Scientist: A strand tyrosine sits amid the binding site on our target, a ferrous iron transporter FeoA-like domain-containing protein.

The target sequence is MKTLRDVPVGAKALVKRIHGEGPLRRRIMDMGITKGTEVYVRKVAPLGDPVELTVRGYELSIRKNEAEAVEVEP

The starting nanobody, numbered sequentially rather than by an antibody scheme, is QWQLVESGGGLVQAGGSLRLSCTASGFTVSSYLMGWYRQTAGNEREWVAFIIPDGSTNYADSVKGRFTISRDNAKNTVYLQMNSLKPEDTAVYYCATIDTTRGGEISWGQGTPVTVSS

Predicted complex (target, then binder):
């Protein structure tokens, strides 16, 4: 399973599916990360947390566990 | 049907302030990401700010410290308070939401023009 954690800095990925517990999934979707959304990985902090993204033209900072829950298309 | 109606745009002097409103119907603004975008002539729409259901906000670098997004859940309305306005803020401002019930489609308002004169 490829997740946002596996996407290199500077690369884009297409969201395939959101995994995890209901509250985690809901928070990810509330931030606009849904199936079919293009996500650009802008940078990753030195400890792998947070991951900085561009989604739908806006910038997001997400936690490592959130990035691990977002499956992307290969 | 989800609808968004912007208001509050107009002509304002540089250094001035303006508050935009976006009243929603068909959904509850506290349940979805609400955002403001703007578009200048000859350019693509650019993101300005968002507020998500838990109340967290974020802003484009160009407006941080000058603009504030907020919401009034009783009125089902989102606001953009724009302070210290610059001529570069001249644009048509659009309210938007992400409809997660329909696969993440963006719903847009009609736009409200803002002109900042020098």
């Amino acid at each position: 399973m490829k997740t946002l954690r596996d996407v290199p800095v500077g690369a884009k990925a297409l969201v395939k599916r959101i995994h995890g517990e209901g509250p985690l999934r809901r928070r990810i979707m509330d931030m606009g990360i849904t199936k079919g959304t293009e996500v650009y990985v802008r940078k990753v902090a030195p400890l792998g947390d947070p991951v900085e993204l561009t989604v739908r033209g806006y910038e997001l900072s997400i936690r490592k566990n959130e990035a691990e829950a977002v499956e992307v298309e290969p | 049907q989800w609808q968004l109606v912007e208001s509050g745009g107009g002509l304002v002097q540089a250094g001035g302030s303006l508050r935009l409103s976006c009243t929603a119907s068909g959904f509850t603004v506290s349940s979805y990401l609400m955002g403001w975008y703007r578009q200048t002539a000859g350019n693509e729409r650019e993101w300005v700010a968002f507020i998500i259901p838990d109340g967290s906000t974020n802003y484009a670098d160009s407006v941080k410290g000058r603009f504030t997004i907020s919401r009034d859940n009783a009125k089902n309305t989102v606001y953009l308070q724009m302070n210290s306005l610059k001529p570069e803020d001249t644009a048509v401002y659009y309210c938007a939401t992400i409809d997660t019930t329909r696969g993440g489609e963006i719903s847009w308002g009609q736009g409200t023009p803002v002109t900042v004169s020098s």

Colleague: All structures and binding effects here are computed, not measured. Initially, binder Leu33, Trp47, Phe50 and Ile98 surround that tyrosine, target Tyr58, while CDR2 reaches the target helix carrying Asp30 and Met31. Each candidate is built on the best design so far, the reference, and compared with it.

Scientist: Binder Ser31 in CDR1 grazes target Arg26 and Asp30. In CDR3, Asp99 has no steady partner and Ile106 brushes target Arg56. What is the consequence of p.Ser31Lys, p.Asp99Pro and p.Ile106Pro together?

Colleague: Greatly reduced predicted binding, with no reliable pose. Two prolines may distort CDR3, or lysine may repel target Arg26.

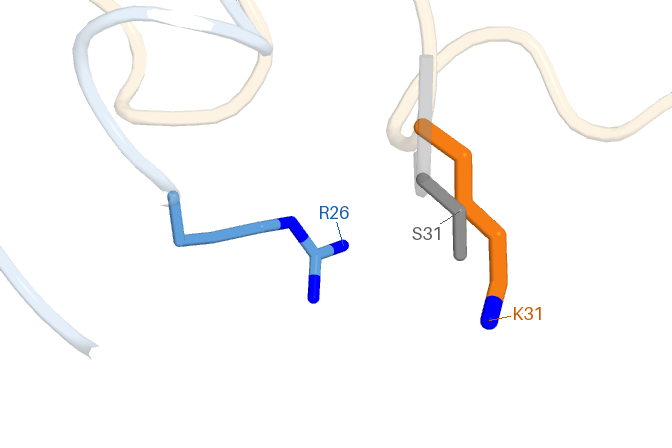
The p.Ser31Lys site beside target Arg26, with the old side chain gray, the new orange and target residues blue. In every panel, a dashed line is a polar contact in that particular model; the text follows the consensus of the predictions, so the two can differ.

Scientist: Binder Ile52 in CDR2 rests against target Met31. Is p.Ile52Thr favourable or unfavourable?

Colleague: Strongly unfavourable in the prediction, which cannot place the binder confidently. The smaller, more polar threonine probably covers the methionine poorly.

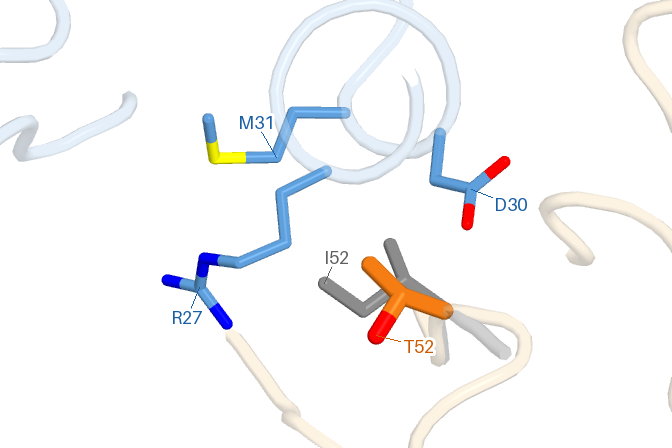
The p.Ile52Thr site with target Arg27, Asp30 and Met31.

Scientist: Unlike Ile52, binder Tyr32 in CDR1 and Ser56 in CDR2 lack steady contacts. Are p.Tyr32Arg, p.Ile52Gln and p.Ser56Asp likely to strengthen binding?

Colleague: Yes, that is predicted, and this becomes the reference. The pose shifts: Gln52 meets target Leu60 and hydrogen-bonds to the target's Ser61 backbone, while Arg32 and Asp56 graze target Asp30 and Ser61, respectively. Binder Leu33 and Asn58 gain packing on that strand, though binder Tyr37, Phe50 and Pro53 each lose a contact. Better strand engagement may explain the gain, but no single substitution can take the credit.

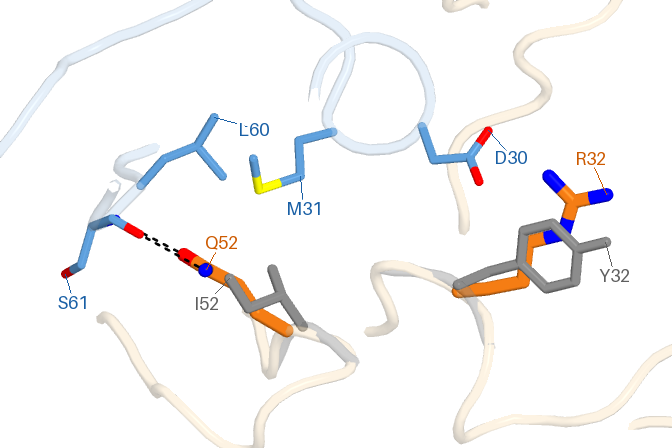
Substitutions p.Ile52Gln and p.Tyr32Arg with target Asp30, Met31, Leu60 and Ser61, the old binder overlaid on the new pose.

Scientist: Binder Ile106 now has no stable partner. Would binding be better or worse after p.Ile106Phe?

Colleague: Better, by prediction, so it is carried forward. Phe106 lies against target Tyr58, and binder Gly104 regains a backbone hydrogen bond to target Arg56. The larger ring plausibly reaches a surface that isoleucine cannot.

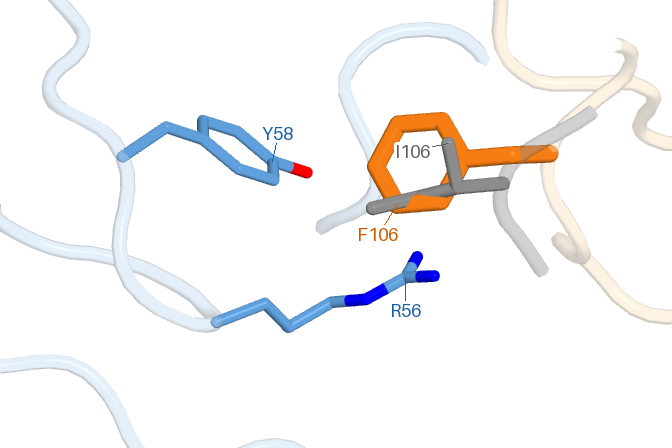
The p.Ile106Phe site with target Arg56 and Tyr58.

Scientist: Binder Asn58 in CDR2 contacts target Glu59 and Leu60 and hydrogen-bonds to target Ser61. Is binding lost with p.Asn58Glu?

Colleague: Yes, predicted binding declines sharply, leaving no dependable pose. Glutamate lacks the amide's hydrogen-bond donor and may be repelled by target Glu59.

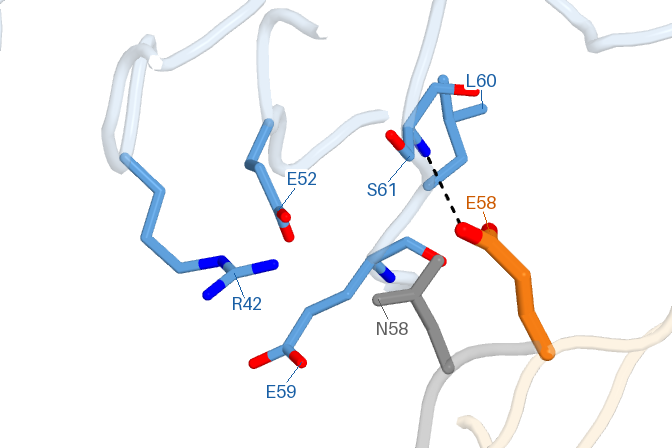
The p.Asn58Glu site with target Arg42, Glu52, Glu59, Leu60 and Ser61.

Scientist: Summarise the consequence of p.Phe106Leu, which replaces the ring against target Tyr58.

Colleague: Much weaker modelled binding. Leu106 holds no steady contact, and binder Arg32 and Thr100 lose the salt bridge and hydrogen bond they make to target Asp30 in the reference, although binder Ile98 now touches it. Leucine seems unable to substitute for the broad ring.

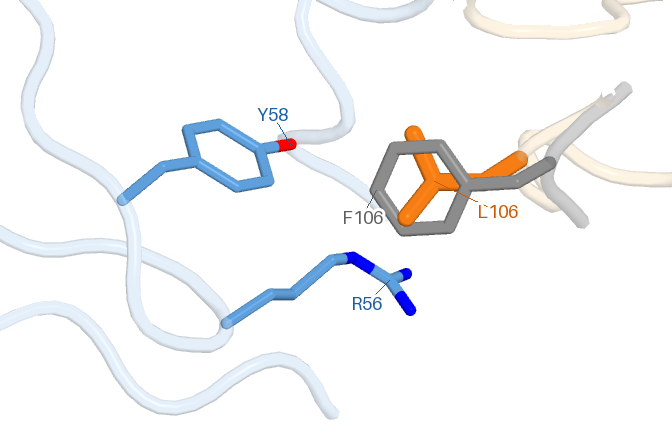
The p.Phe106Leu site with target Arg56 and Tyr58.

Scientist: Binder Gln52 holds target Leu60 and Ser61, Glu105 in CDR3 skims target Arg56, and Phe106 meets target Tyr58. Is combining p.Gln52Leu, p.Glu105Asp and p.Phe106Ser favourable or unfavourable?

Colleague: Very unfavourable, as computed. The pose shifts, Leu52 settles on target Met31, Asp105 and Ser106 find no steady partners, and binder Arg32 loses its salt bridge. Removing both amide and ring probably outweighs the starting contacts that return.

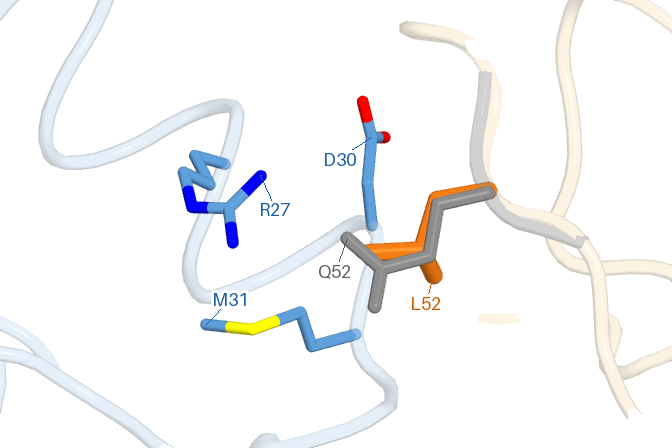
Substitution p.Gln52Leu with target Arg27, Asp30 and Met31, the old binder overlaid on the new pose.

Scientist: Is p.Gln52Ser, changing only that partner of the target's Ser61 backbone, likely to strengthen binding?

Colleague: No, it is expected to weaken it greatly, and no convincing pose emerges. Serine can hydrogen-bond but is probably too short here.

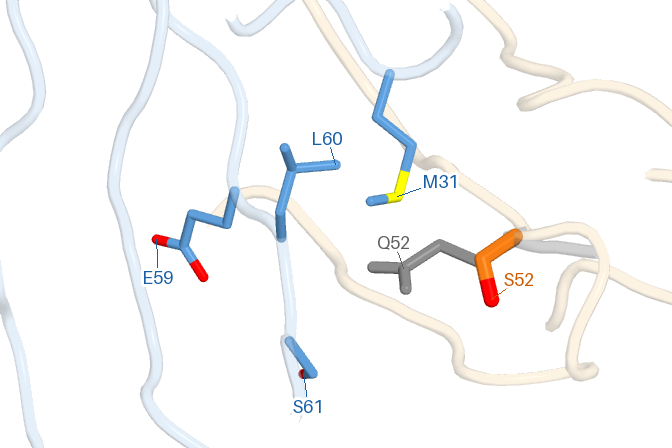
Substitution p.Gln52Ser on the reference pose, with target Met31, Glu59, Leu60 and Ser61.

Scientist: Binder Leu33 in CDR1 touches target Met31, Tyr58 and Leu60, while binder Gln52 and Asn58 bond to target Ser61. Would the nanobody bind better or worse after p.Leu33Tyr, p.Gln52Trp and p.Asn58Tyr?

Colleague: Far worse, the prediction suggests, with the placement uncertain. Three bulky aromatics may crowd the strand and displace its hydrogen bonds.

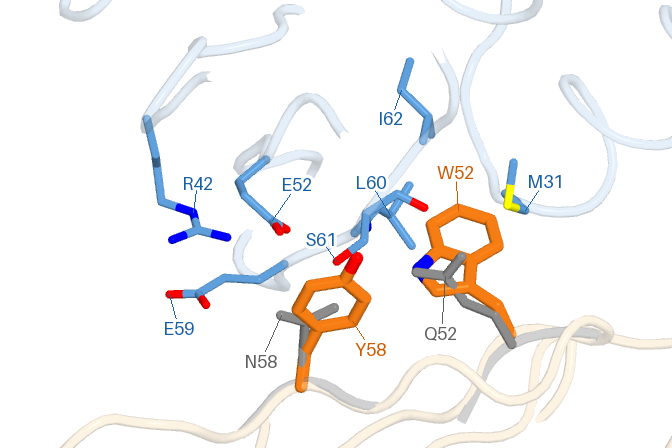
Substitutions p.Gln52Trp and p.Asn58Tyr on the reference pose, with target residues including Met31, Glu59, Leu60 and Ser61.

Scientist: Binder Arg32 pairs with target Asp30, Ile98 in CDR3 now touches target Met31, and Phe106 covers target Tyr58. Is binding lost with p.Arg32Lys, p.Ile98Phe and p.Phe106Lys?

Colleague: Yes, computed binding falls steeply, without a trustworthy pose. Losing the ring at 106 could suffice, so the other substitutions cannot be judged individually.

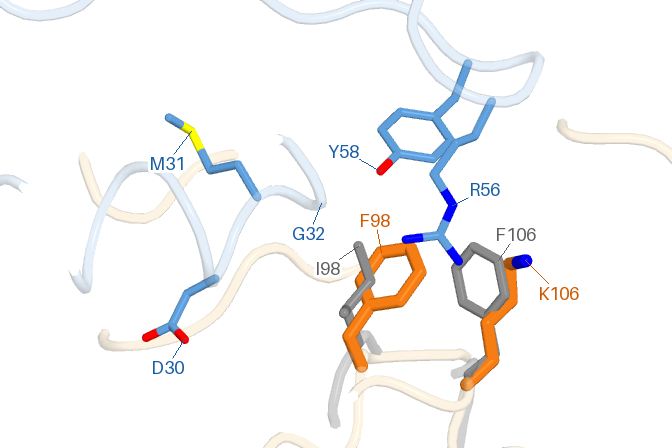
Substitutions p.Ile98Phe and p.Phe106Lys on the reference pose, with target Asp30, Met31, Gly32, Arg56 and Tyr58.

Scientist: Binder Asp56 leans on target Ser61, Arg32 pairs with target Asp30, and Leu33 sits on the hydrophobic patch. What follows from p.Arg32Tyr, p.Leu33Tyr and p.Asp56Arg?

Colleague: Severely reduced predicted binding and an unresolved pose. Tyrosine at 32 cannot keep the salt bridge, and at 33 it may be too large.

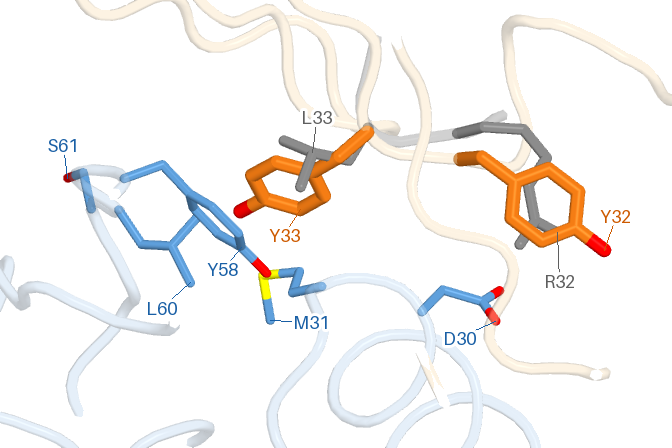
Substitutions p.Leu33Tyr and p.Arg32Tyr with target Asp30, Met31, Tyr58, Leu60 and Ser61.

Scientist: Is p.Phe106His, offering target Tyr58 a different ring, favourable or unfavourable?

Colleague: Highly unfavourable in the model, with no credible placement. Histidine is smaller and more polar, so aromaticity alone seems insufficient.

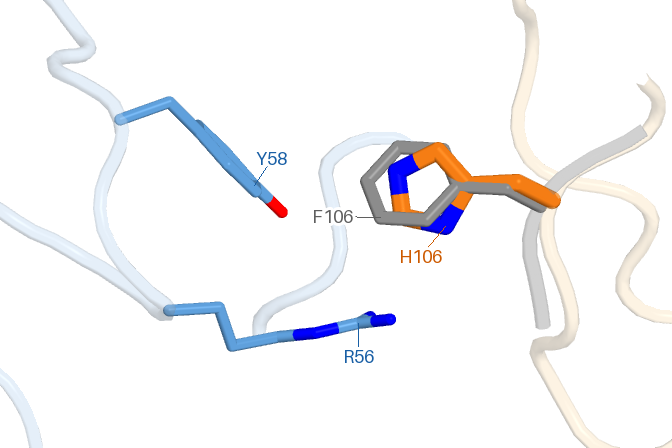
Substitution p.Phe106His on the reference pose, with target Arg56 and Tyr58.

Scientist: Is p.Arg32Leu, replacing just the salt-bridge partner of target Asp30, likely to strengthen binding?

Colleague: No, predicted binding is far weaker and the pose doubtful. This candidate isolates the arginine, suggesting that hydrophobic bulk cannot replace its charge and reach.

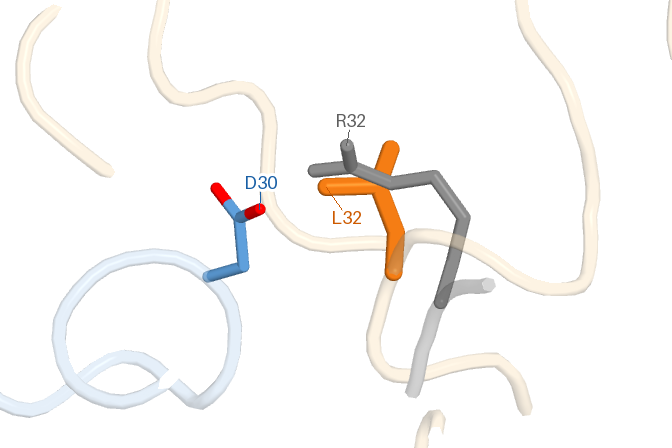
The p.Arg32Leu site with target Asp30.

Scientist: Back at the glutamine contacting target Leu60 and Ser61, would binding be better or worse after p.Gln52Thr?

Colleague: Much worse, as modelled, with no settled pose. Like serine, threonine probably falls short of the target backbone.

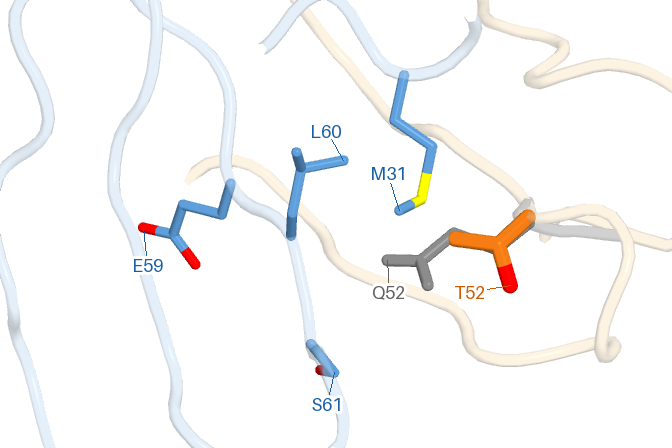
Substitution p.Gln52Thr on the reference pose, with target Met31, Glu59, Leu60 and Ser61.

Scientist: Binder Ser31 now lacks a steady contact, while Arg32 and Gln52 hold target Asp30 and Ser61. Is binding lost with p.Ser31Asn, p.Arg32Tyr and p.Gln52Ile?

Colleague: Yes, a large decline is predicted. Asn31 grazes target Arg26 and Asp30, Tyr32 is unengaged, and Ile52 returns to target Met31. The pose shifts and several starting contacts reappear, plausibly because both polar anchors are gone.

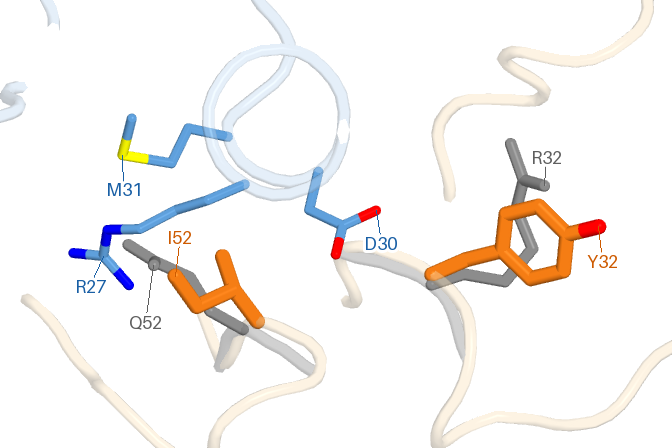
Substitutions p.Gln52Ile and p.Arg32Tyr with target Arg27, Asp30 and Met31, the old binder overlaid on the new pose.

Scientist: Binder Asp56 rests against target Ser61. Summarise the consequence of p.Asp56Asn.

Colleague: Enhanced predicted binding, making this the reference. Asn56 touches the same serine, so contacts do not explain the gain. Shedding a negative charge near a strand carrying target Glu59 might help.

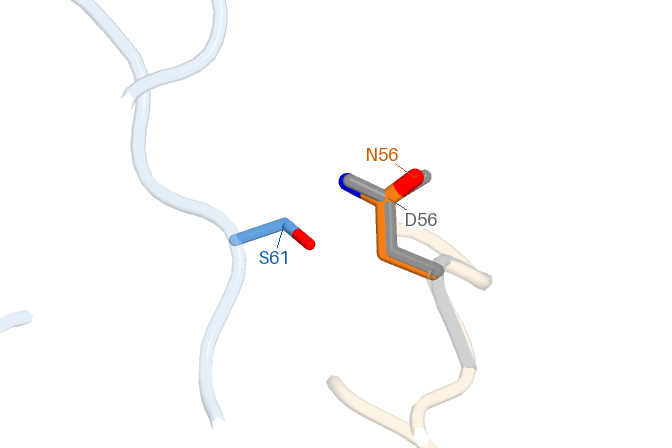
The p.Asp56Asn site with target Ser61.

Scientist: Binder Arg32 pairs with target Asp30, Gln52 contacts target Met31, Leu60 and Ser61, and the Gly104 backbone in CDR3 bonds to target Arg56. Are p.Arg32Tyr, p.Gln52Thr and p.Gly104Asn together favourable or unfavourable?

Colleague: Strongly unfavourable by prediction, with no reliable complex. The salt bridge and the glutamine's reach are presumably missed, and any cost of replacing the flexible glycine cannot be separated out.

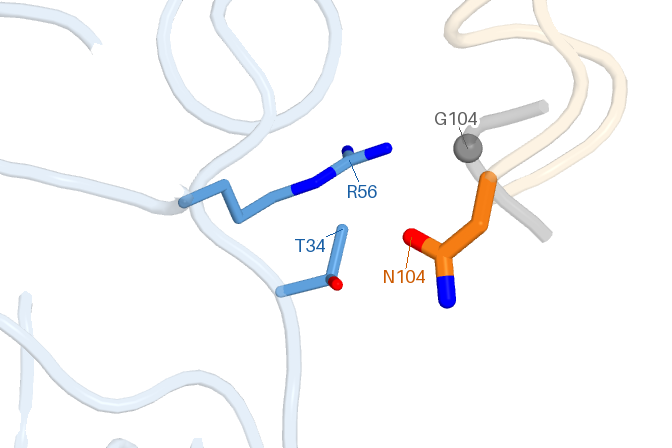
Substitution p.Gly104Asn on the reference pose, with target Thr34 and Arg56.

Scientist: Which design is best overall?

Colleague: The one carrying p.Tyr32Arg, p.Ile52Gln, p.Ser56Asn and p.Ile106Phe. It has a confidently modelled interface and is predicted to bind far better than the start.

Its sequence is QWQLVESGGGLVQAGGSLRLSCTASGFTVSSRLMGWYRQTAGNEREWVAFIQPDGNTNYADSVKGRFTISRDNAKNTVYLQMNSLKPEDTAVYYCATIDTTRGGEFSWGQGTPVTVSS

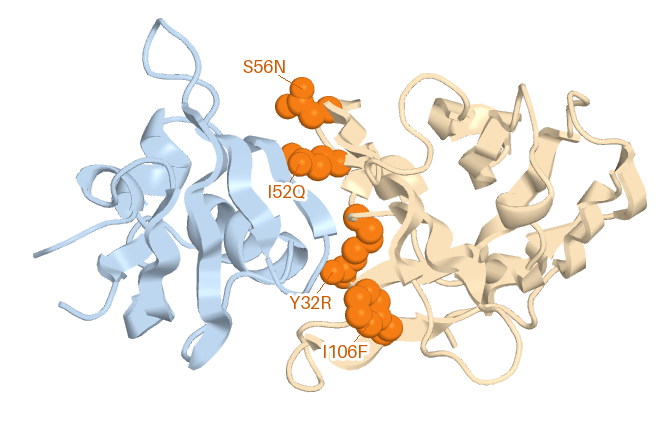
The final complex, target pale blue and binder pale orange, with side chains that differ from the start as orange spheres.

Scientist: What does this target want from a binder?

Colleague: The predictions favour hydrophobic cover for target Tyr58, from binder Leu33, Trp47, Phe50, Ile98 and Phe106. Around target Leu60 and Ser61 they favour neutral amides: binder Gln52, long enough to reach the backbone, plus Asn56 and Asn58. Binder Arg32 and Thr100 hold target Asp30, and the binder's Gly104 backbone holds target Arg56.

On the binder, they argue against short side chains at 52, an acid at 58, leucine at 32, and leucine or histidine at 106. Prolines in CDR3 and bulky aromatics at 33, 52 or 58 also look risky, though those appear only in combinations.